User: The target is the molybdopterin synthase subunit MoaD from Cytophaga.

Target sequence: MKVHVFAALKDVMPAALELNATDIRTIRELKETLLLTYPDAVTLLNACRFSSEKEILPLEKEITDYENIFVIPPSSGG

Starting antibody Fv, with each chain numbered sequentially: VH: EVQLQQSGPELVKPGASVKISCKASGYTFTDYFMNWMKQSPEKSLEWIGEIITGIGLVTDNQKFKAKATLTVDKSSSTAYMQLKSLTSEDSAVYYCARHDSFYWGQGTSVTVSS VL: DIVLTQSPASLAVSLGQRATISCRASESLSDGAPVAFQWYQQKPGQPPKVLIYALSNLASGVPARFSGSGSGTDFSLNIHPVEEDDIAMYFCQQTLTETQTFGGGTKLEIK

Predicted complex (target, then binder):
């Protein structure tokens, strides 16, 4: 799956990254993987929401069939 | 320099629709999101919604879901808000603003007169 | 939706004194984590201008006499010392929840 980030996240992690979906089944697991991988992004990532092209995705959402996931920083988060 | 240039004032009759534009310049349009706000003379600012410009996904205030439609044209770096079925309660100044709050359009006055 | 209640609605302060504007949220906005909470200044005929973002961070070009603080449900904007240029409307905003909301506004005047 491809993970895309926006705005200030691009200063502290790659703008797009390819992740192996075999160990990442939910948004929560994706978030935890990103937090471990990019320690400089932890404050921003903890405030982020996640989406597909069609909707904001809750932490429990299963994402094994998703091609693209978008990391949405908070409004006014800098 | 970053600029958000909104379309000019609108004077319309009840029941009409308007489409307000917000042209962005000075930054990569798809890297940032666009917010829309309403400010009426007797009320505070109200958040209408946010569009994630790179993918077209909208998160909106339920109050405005039937009233406002948010779109983008990436090729022209322009965000749009269409307001439909206008009433006098829709008379306000409408703002676009980048989601990080640092850059606001100049505002578009919409006046609905009977 | 989270309701933000600003107080007072209008405030008159002598030049050089402290102005304190309060904003109370209908639900707690954080338990010690950074809060997506902003303060705006708006002068007549102009769009709002962000003064404070993410609770306490000063926006670029905003003088240090402005400060933001708070936690839970209680937030405040302080202006010290108050100057003539500070005559404006002030709004709080939260962007933590999906539906973003603003306070009702506070008018600051010089007496």
């Amino acid at each position: 799956m491809k993970v895309h980030v926006f705005a200030a996240l691009k200063d502290v992690m790659p703008a797009a990254l390819e992740l192996n979906a075999t160990d990442i089944r939910t948004i929560r697991e994706l978030k935890e993987t990103l937090l471990l991988t990019y320690p400089d992004a932890v404050t921003l990532l903890n405030a982020c929401r996640f989406s597909s092209e069609k909707e904001i995705l809750p932490l429990e959402k299963e994402i094994t069939d998703y091609e693209n996931i978008f990391v949405i920083p908070p409004s006014s988060g800098g | 320099e970053v600029q958000l240039q909104q379309s000019g004032p609108e004077l319309v009759k009840p029941g009409a629709s308007v489409k307000i534009s917000c042209k962005a310049s000075g930054y990569t349009f798809t890297d940032y999101f666009m917010n829309w706000m309403k400010q009426s003379p007797e009320k505070s600012l109200e958040w209408i919604g946010e569009i994630i410009t790179g993918i077209g996904l909208v998160t909106d205030n339920q109050k405005f879901k039937a009233k406002a439609t948010l779109t983008v044209d990436k090729s022209s770096s322009t965000a749009y808000m269409q307001l439909k079925s206008l009433t006098s309660e829709d008379s306000a100044v409408y703002y676009c603003a980048r989601h990080d709050s640092f850059y606001w359009g100049q505002g578009t006055s919409v006046t609905v007169s009977s | 939706d989270i309701v933000l209640t600003q107080s007072p609605a209008s405030l008159a302060v002598s030049l050089g004194q402290r102005a304190t504007i309060s904003c109370r949220a209908s639900e707690s906005l954080s338990d010690g984590a950074p809060v997506a909470f902003q303060w705006y200044q708006q002068k007549p005929g102009q769009p709002p201008k962000v003064l404070i973002y993410a609770l306490s961070n000063l926006a670029s070009g905003v003088p240090a006499r402005f400060s933001g603080s708070g936690s839970g449900t209680d937030f405040s904007l302080n202006i010290h010392p108050v100057e003539e240029d500070d005559i404006a409307m002030y709004f709080c905003q939260q962007t933590l929840t999906e539906t973003q909301t603003f306070g009702g506004g506070t008018k600051l005047e010089i007496k």

Reply: The structures and binding effects here are all model predictions, so experiments could show something different.

User: What does T to I at VH position 30 do?

Reply: VH T30, in CDR-H1, only grazes target F6. The mutation is predicted to be neutral, and the starting design remains the template. Isoleucine also just brushes F6, so the extra hydrophobic surface seems to go unused.

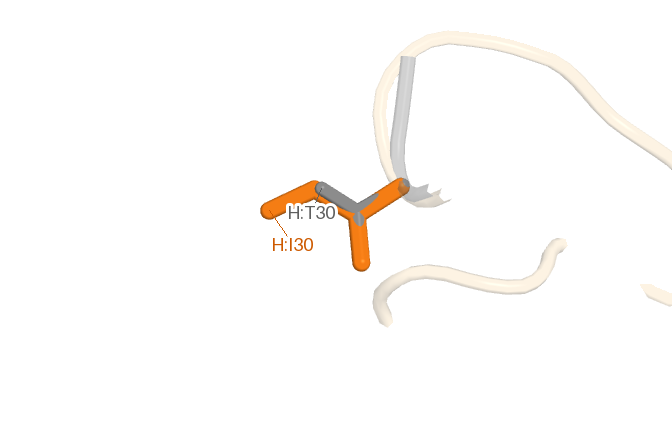
T to I at VH position 30, with no target residue near enough to draw; close-ups show the old side chain gray, the new one orange and target residues blue. Each close-up shows one of several predicted models, with close polar atoms joined by dashes; the discussion ignores those that don't recur across predictions.

User: And F to R at VH position 33?

Reply: VH F33, in CDR-H1, rests against target F6, I72 and P73. This mutation is expected to hurt. Arginine keeps the I72 contact and hydrogen bonds to S75 and the P73 backbone, but loses F6. A long, charged side chain probably suits this nonpolar patch poorly.

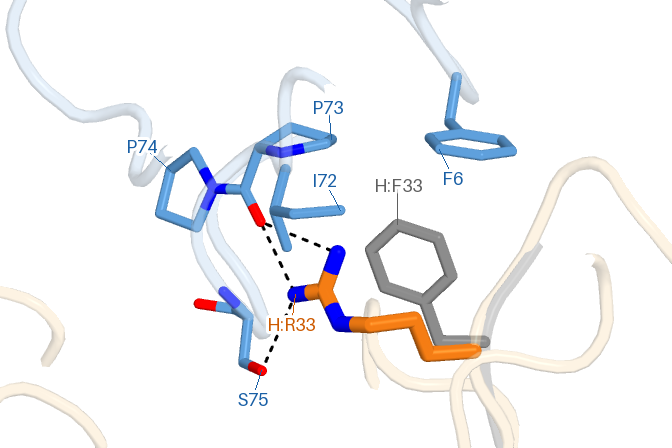
F to R at VH position 33, with target F6, I72, P73 and S75.

User: What about T to W at VH position 30?

Reply: The threonine makes only that glancing contact with target F6. Predicted affinity is essentially unchanged, and the template stays. Even tryptophan hardly reaches F6, suggesting a peripheral position. Elsewhere, VH H99 stops packing against target S75 and VL Q38 loses its hydrogen bond to target S76, at no evident cost.

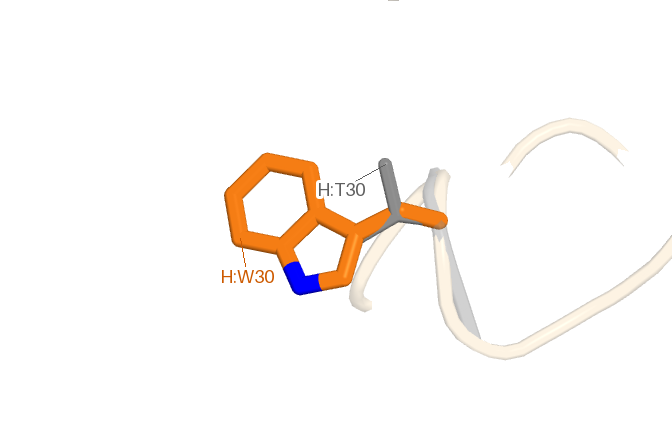
T to W at VH position 30, with no target residue close enough to show.

User: How does E to N at VH position 50 fare?

Reply: VH E50, in CDR-H2, hydrogen bonds to target S75, in the C-terminal tail. The predicted effect is negative. Asparagine makes no stable contact, and the backbone hydrogen bond between VH H99 and target S76 also goes. Shorter and uncharged, it likely cannot replace glutamate as an acceptor for the serine hydroxyl.

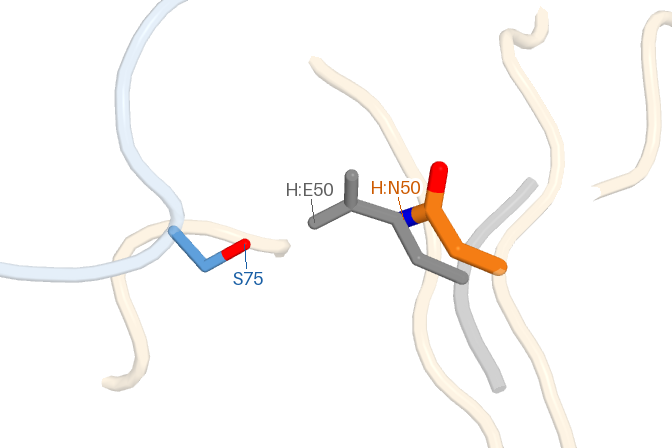
E to N at VH position 50, beside target S75.

User: What happens with S to H at VH position 101?

Reply: VH S101, in CDR-H3, hydrogen bonds to target S76. The mutation is predicted to be deleterious. Histidine bonds to the S75 backbone instead, while two other hydrogen bonds disappear: VH H99 to S76, and VL T95 to the S75 backbone. The larger ring may nudge the tail out of place.

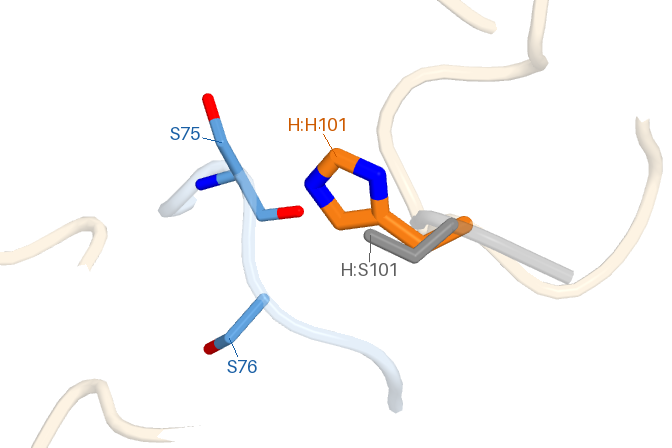
S to H at VH position 101, with target S75 and S76.

User: And H to Q at VH position 99?

Reply: VH H99, also in CDR-H3, lies against target S75 and shares a backbone hydrogen bond with S76. Predicted affinity decreases sharply. This candidate yields no reliable bound structure, so its contacts are unknown. Glutamine has the same backbone groups, which suggests that the ring itself matters, perhaps for seating the tail.

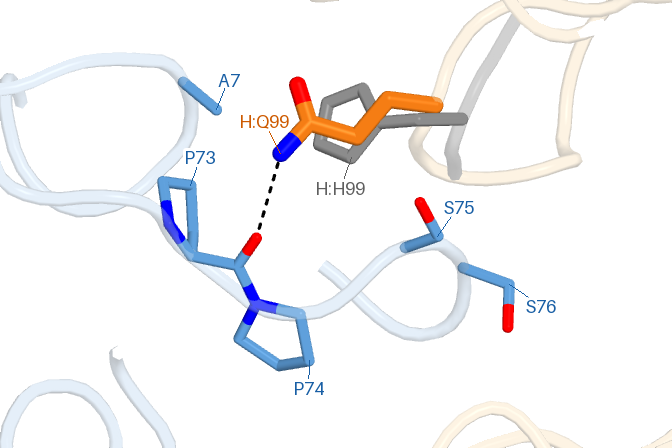
H to Q at VH position 99, with target A7 and P73 through S76.

User: What does I to L at VH position 52 do?

Reply: VH I52, in CDR-H2, packs against I72 on a target strand. The mutation is predicted to be severely damaging, and the complex can no longer be modelled with confidence. The two side chains have the same size but branch differently, so shape may count for more than hydrophobicity alone.

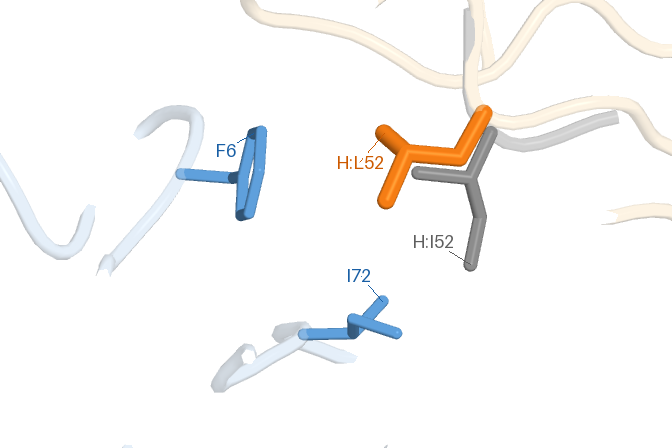
I to L at VH position 52, with target F6 and I72.

User: How about D to Q at VH position 100?

Reply: VH D100, in CDR-H3, has only marginal contact with target S76 and G78. The predicted effect is strongly negative, with no dependable binding mode. Such faint contacts don't explain the result. Aspartate might help shape this short loop, but that is conjecture.

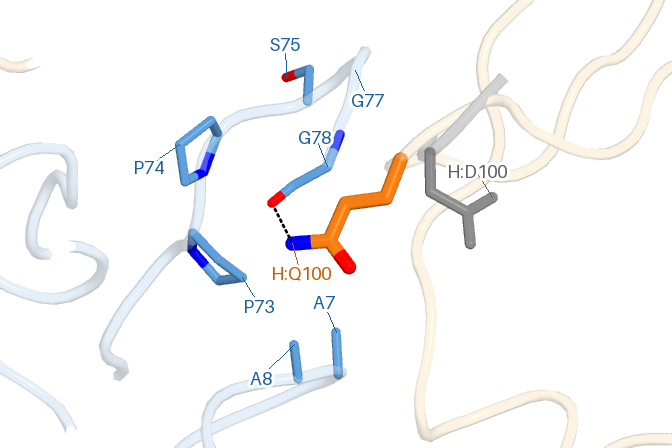
D to Q at VH position 100, with target A7, A8, P73 through S75, G77 and G78.

User: What about L to F at VH position 57?

Reply: VH L57, in CDR-H2, leans on K54 and E55 in a target loop. Predicted affinity decreases. Phenylalanine keeps both contacts and adds target I56, so the contacts alone don't account for the decline. A rigid ring may fit this loop less comfortably than leucine.

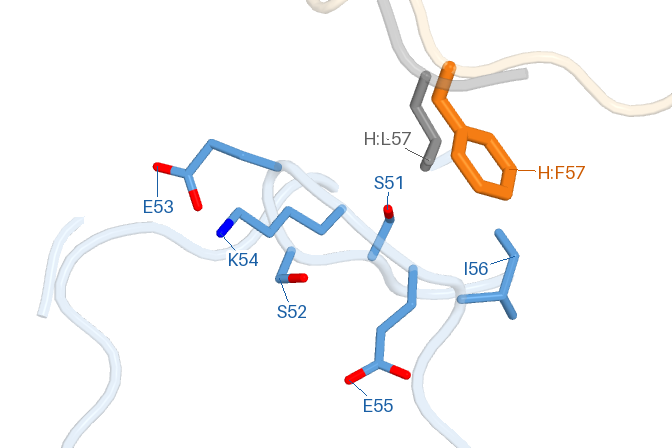
L to F at VH position 57, alongside target S51 through I56.

User: And T to I at VL position 95?

Reply: VL T95, in CDR-L3, packs against target S75 and hydrogen bonds to its backbone. The mutation is predicted to be tolerated, without enough benefit to replace the template. Isoleucine gives up that bond but contacts both S75 and S76. Target G77 gains hydrogen bonds with VH D100 and VL Q38, plus packing with VH F102, which may offset the loss.

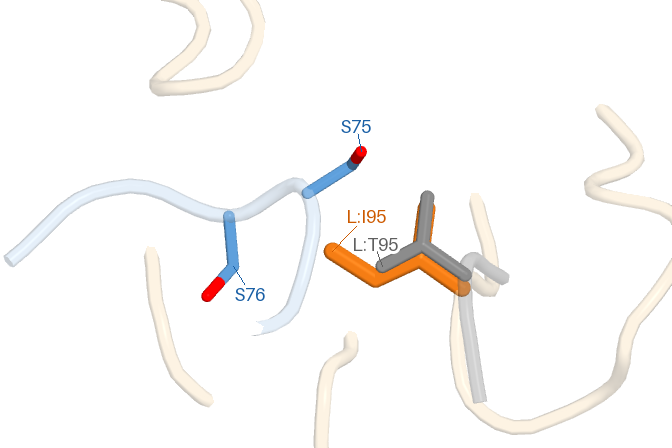
T to I at VL position 95, with target S75 and S76.

User: How does N to V at VH position 35 turn out?

Reply: VH N35, in CDR-H1, lightly touches target S75. The mutation is expected to hurt. Valine has no lasting target contact, and VL T95 no longer packs against S75. The asparagine amide probably contributes to a polar pocket around that serine.

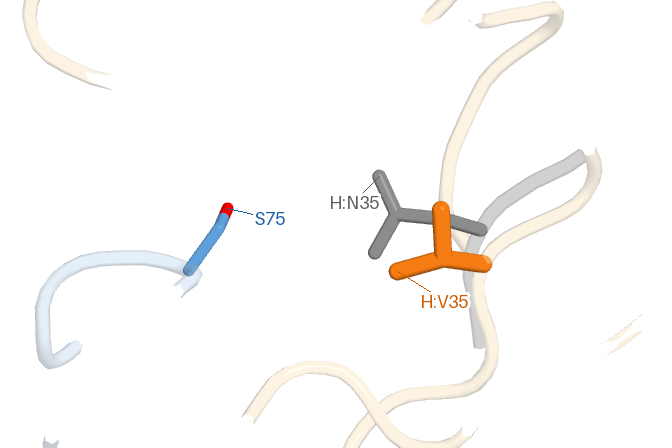
N to V at VH position 35, near target S75.

User: What does T to N at VH position 59 do?

Reply: VH T59, in CDR-H2, skims target I56. The predicted effect is negative. Asparagine skims target R49 instead, and neither contact is substantial enough to explain the difference. Threonine's branched side chain may support the antibody's local structure better.

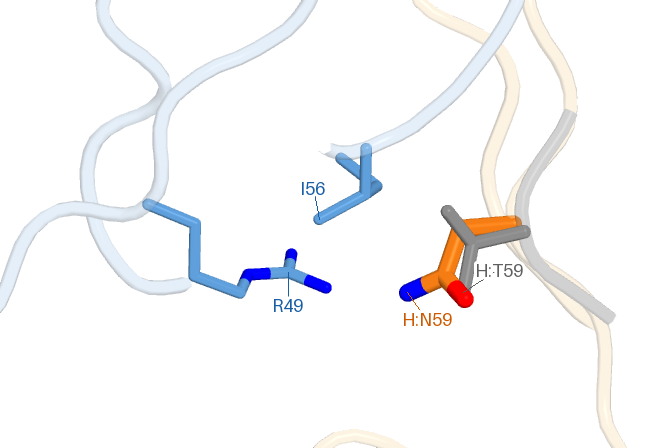
T to N at VH position 59, with target R49 and I56.

User: And F to A at VH position 33?

Reply: The template's phenylalanine covers target F6, I72 and P73. This candidate is predicted to be deleterious. Alanine holds no steady contact with the target, and no new interactions appear elsewhere, so the likely problem is packing lost with nothing in return.

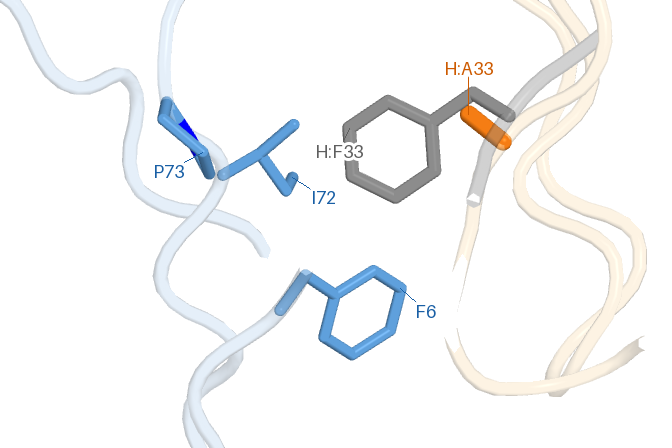
F to A at VH position 33, with target F6, I72 and P73.

User: What about Q to K at VL position 93?

Reply: VL Q93, in CDR-L3, just reaches target S76. The predicted effect is neutral, so the mutation is not kept. Lysine makes no consistent contact, and VL Q38 loses its hydrogen bond to S76. That bond also vanishes with tryptophan at VH position 30, so it appears dispensable.

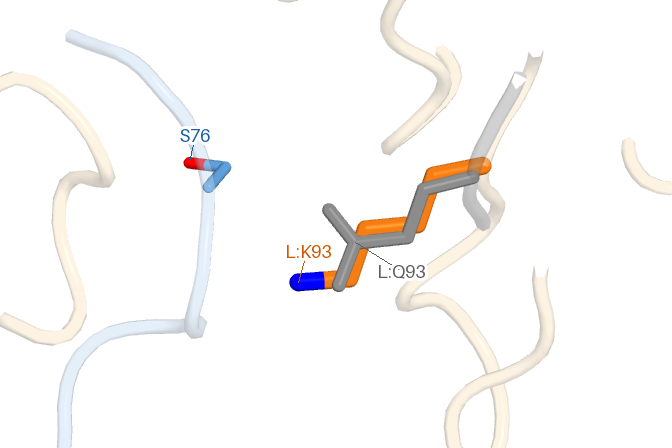
Q to K at VL position 93, near target S76.

User: How does L to R at VH position 57 fare?

Reply: The leucine sits against target K54 and E55. The mutation is expected to hurt badly, and no trustworthy bound arrangement emerges. Although arginine could in principle pair with E55, its charge would also lie near target K54. Together with the phenylalanine result, this suggests a preference for a moderately sized aliphatic side chain.

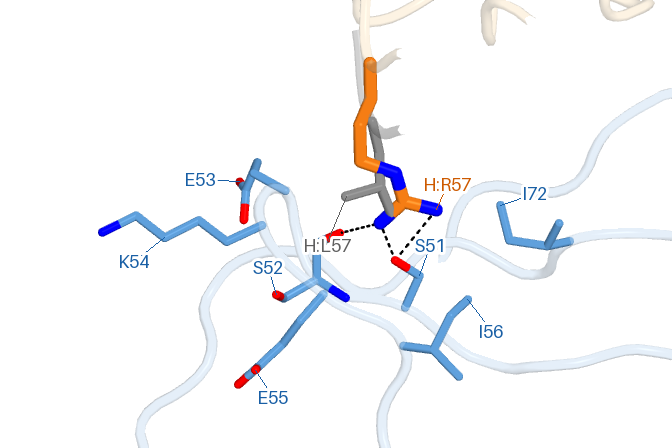
L to R at VH position 57, with target S51 through I56 and I72.

User: What happens with G to K at VH position 54?

Reply: VH G54, in CDR-H2, has no regular contact with the target. Predicted affinity increases, and this candidate becomes the template. The new lysine packs against target F6, while neighbouring VH I55 gains contact with target E53. Lysine's long hydrocarbon stem probably covers aromatic surface that glycine leaves open.

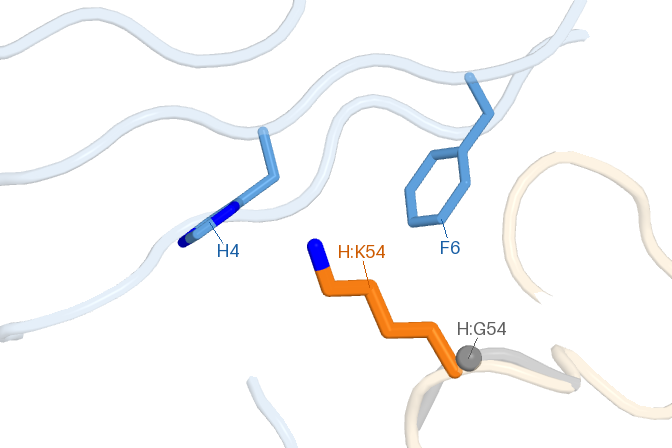
G to K at VH position 54, with target H4 and F6.

User: On that template, what does F to P at VH position 33 do?

Reply: The phenylalanine still packs against target F6, I72 and P73. The mutation is predicted to be beneficial, and it joins VH K54 in the template. Proline only grazes F6 and I72, but VH H99 now contacts target A7 and hydrogen bonds to the P73 backbone.

Proline may make room for that histidine while stiffening CDR-H1. Alanine is small too and brings no such gain, so size alone seems insufficient, although the alanine candidate also lacks VH K54.

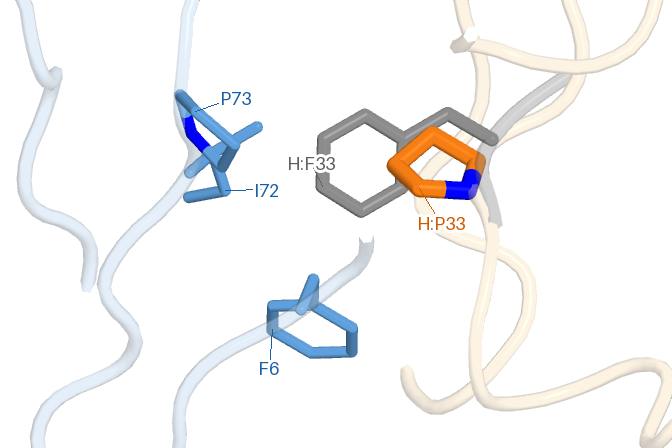
F to P at VH position 33, with target F6, I72 and P73.

User: And A to V at VL position 36?

Reply: VL A36, in CDR-L1, rests on target P74. The mutation is predicted to be neutral and is not carried forward. Valine keeps that contact, while VH P33 packs against target F6 and VL P34 against target N46. The site seems to accept a little more bulk, but the added contacts bring no clear advantage.

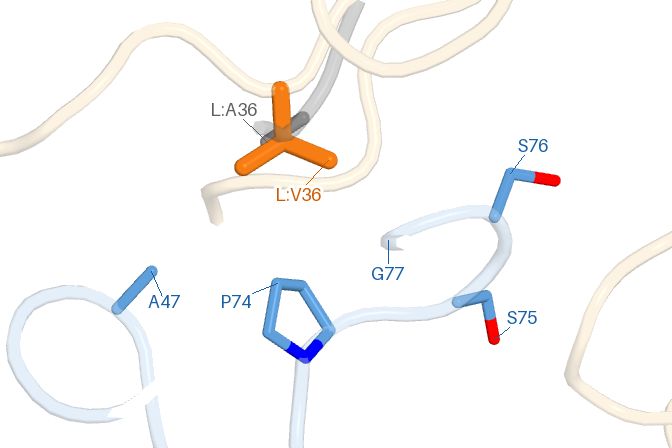
A to V at VL position 36, with target A47 and P74 through G77.

User: Which design is best overall?

Reply: It is the one combining G to K at VH position 54 with F to P at VH position 33. Its predicted affinity is much higher than the starting design's, and its interface is modelled with confidence.

Final sequence: VH: EVQLQQSGPELVKPGASVKISCKASGYTFTDYPMNWMKQSPEKSLEWIGEIITKIGLVTDNQKFKAKATLTVDKSSSTAYMQLKSLTSEDSAVYYCARHDSFYWGQGTSVTVSS VL: DIVLTQSPASLAVSLGQRATISCRASESLSDGAPVAFQWYQQKPGQPPKVLIYALSNLASGVPARFSGSGSGTDFSLNIHPVEEDDIAMYFCQQTLTETQTFGGGTKLEIK

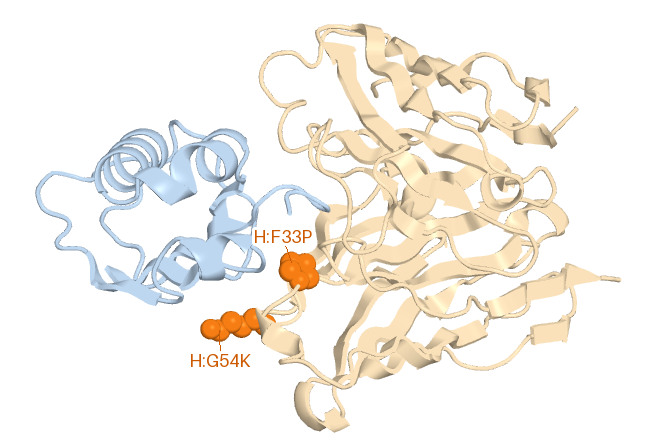
The whole final complex, with the target pale blue, the binder pale orange and side chains that differ from the start as orange spheres.

User: What does this target want from a binder?

Reply: The predictions favor a snug polar pocket for the target's tail. In the best design, target S75 hydrogen bonds with VH N35, VH E50, VL T95 and VL Q100, while S76 bonds with VH S101 and the VH H99 backbone. That argues for an amide at VH position 35, a long acid at 50, histidine at 99 and a small hydroxyl side chain at 101. Aspartate is favored at VH position 100 despite its scant contact.

Beside the tail, target F6, F70 and I72 call for well-shaped nonpolar packing, supplied by VH I52, VH I55 and the stem of VH K54, with proline preferred at VH position 33. VH L57 covers target K54 and E55. Salt bridges join VH D31 to target K10 and VH E50 to target R49, though no candidate isolates their value.

The predictions discourage arginine at VH positions 33 and 57, alanine at 33, an aromatic ring at 57, asparagine at 59 and even leucine at 52. The substitutions tried at VH position 30 and VL positions 36, 93 and 95 make little predicted difference. Overall, the predictions favor preserving the tail pocket and refining the fit around target F6 and P73.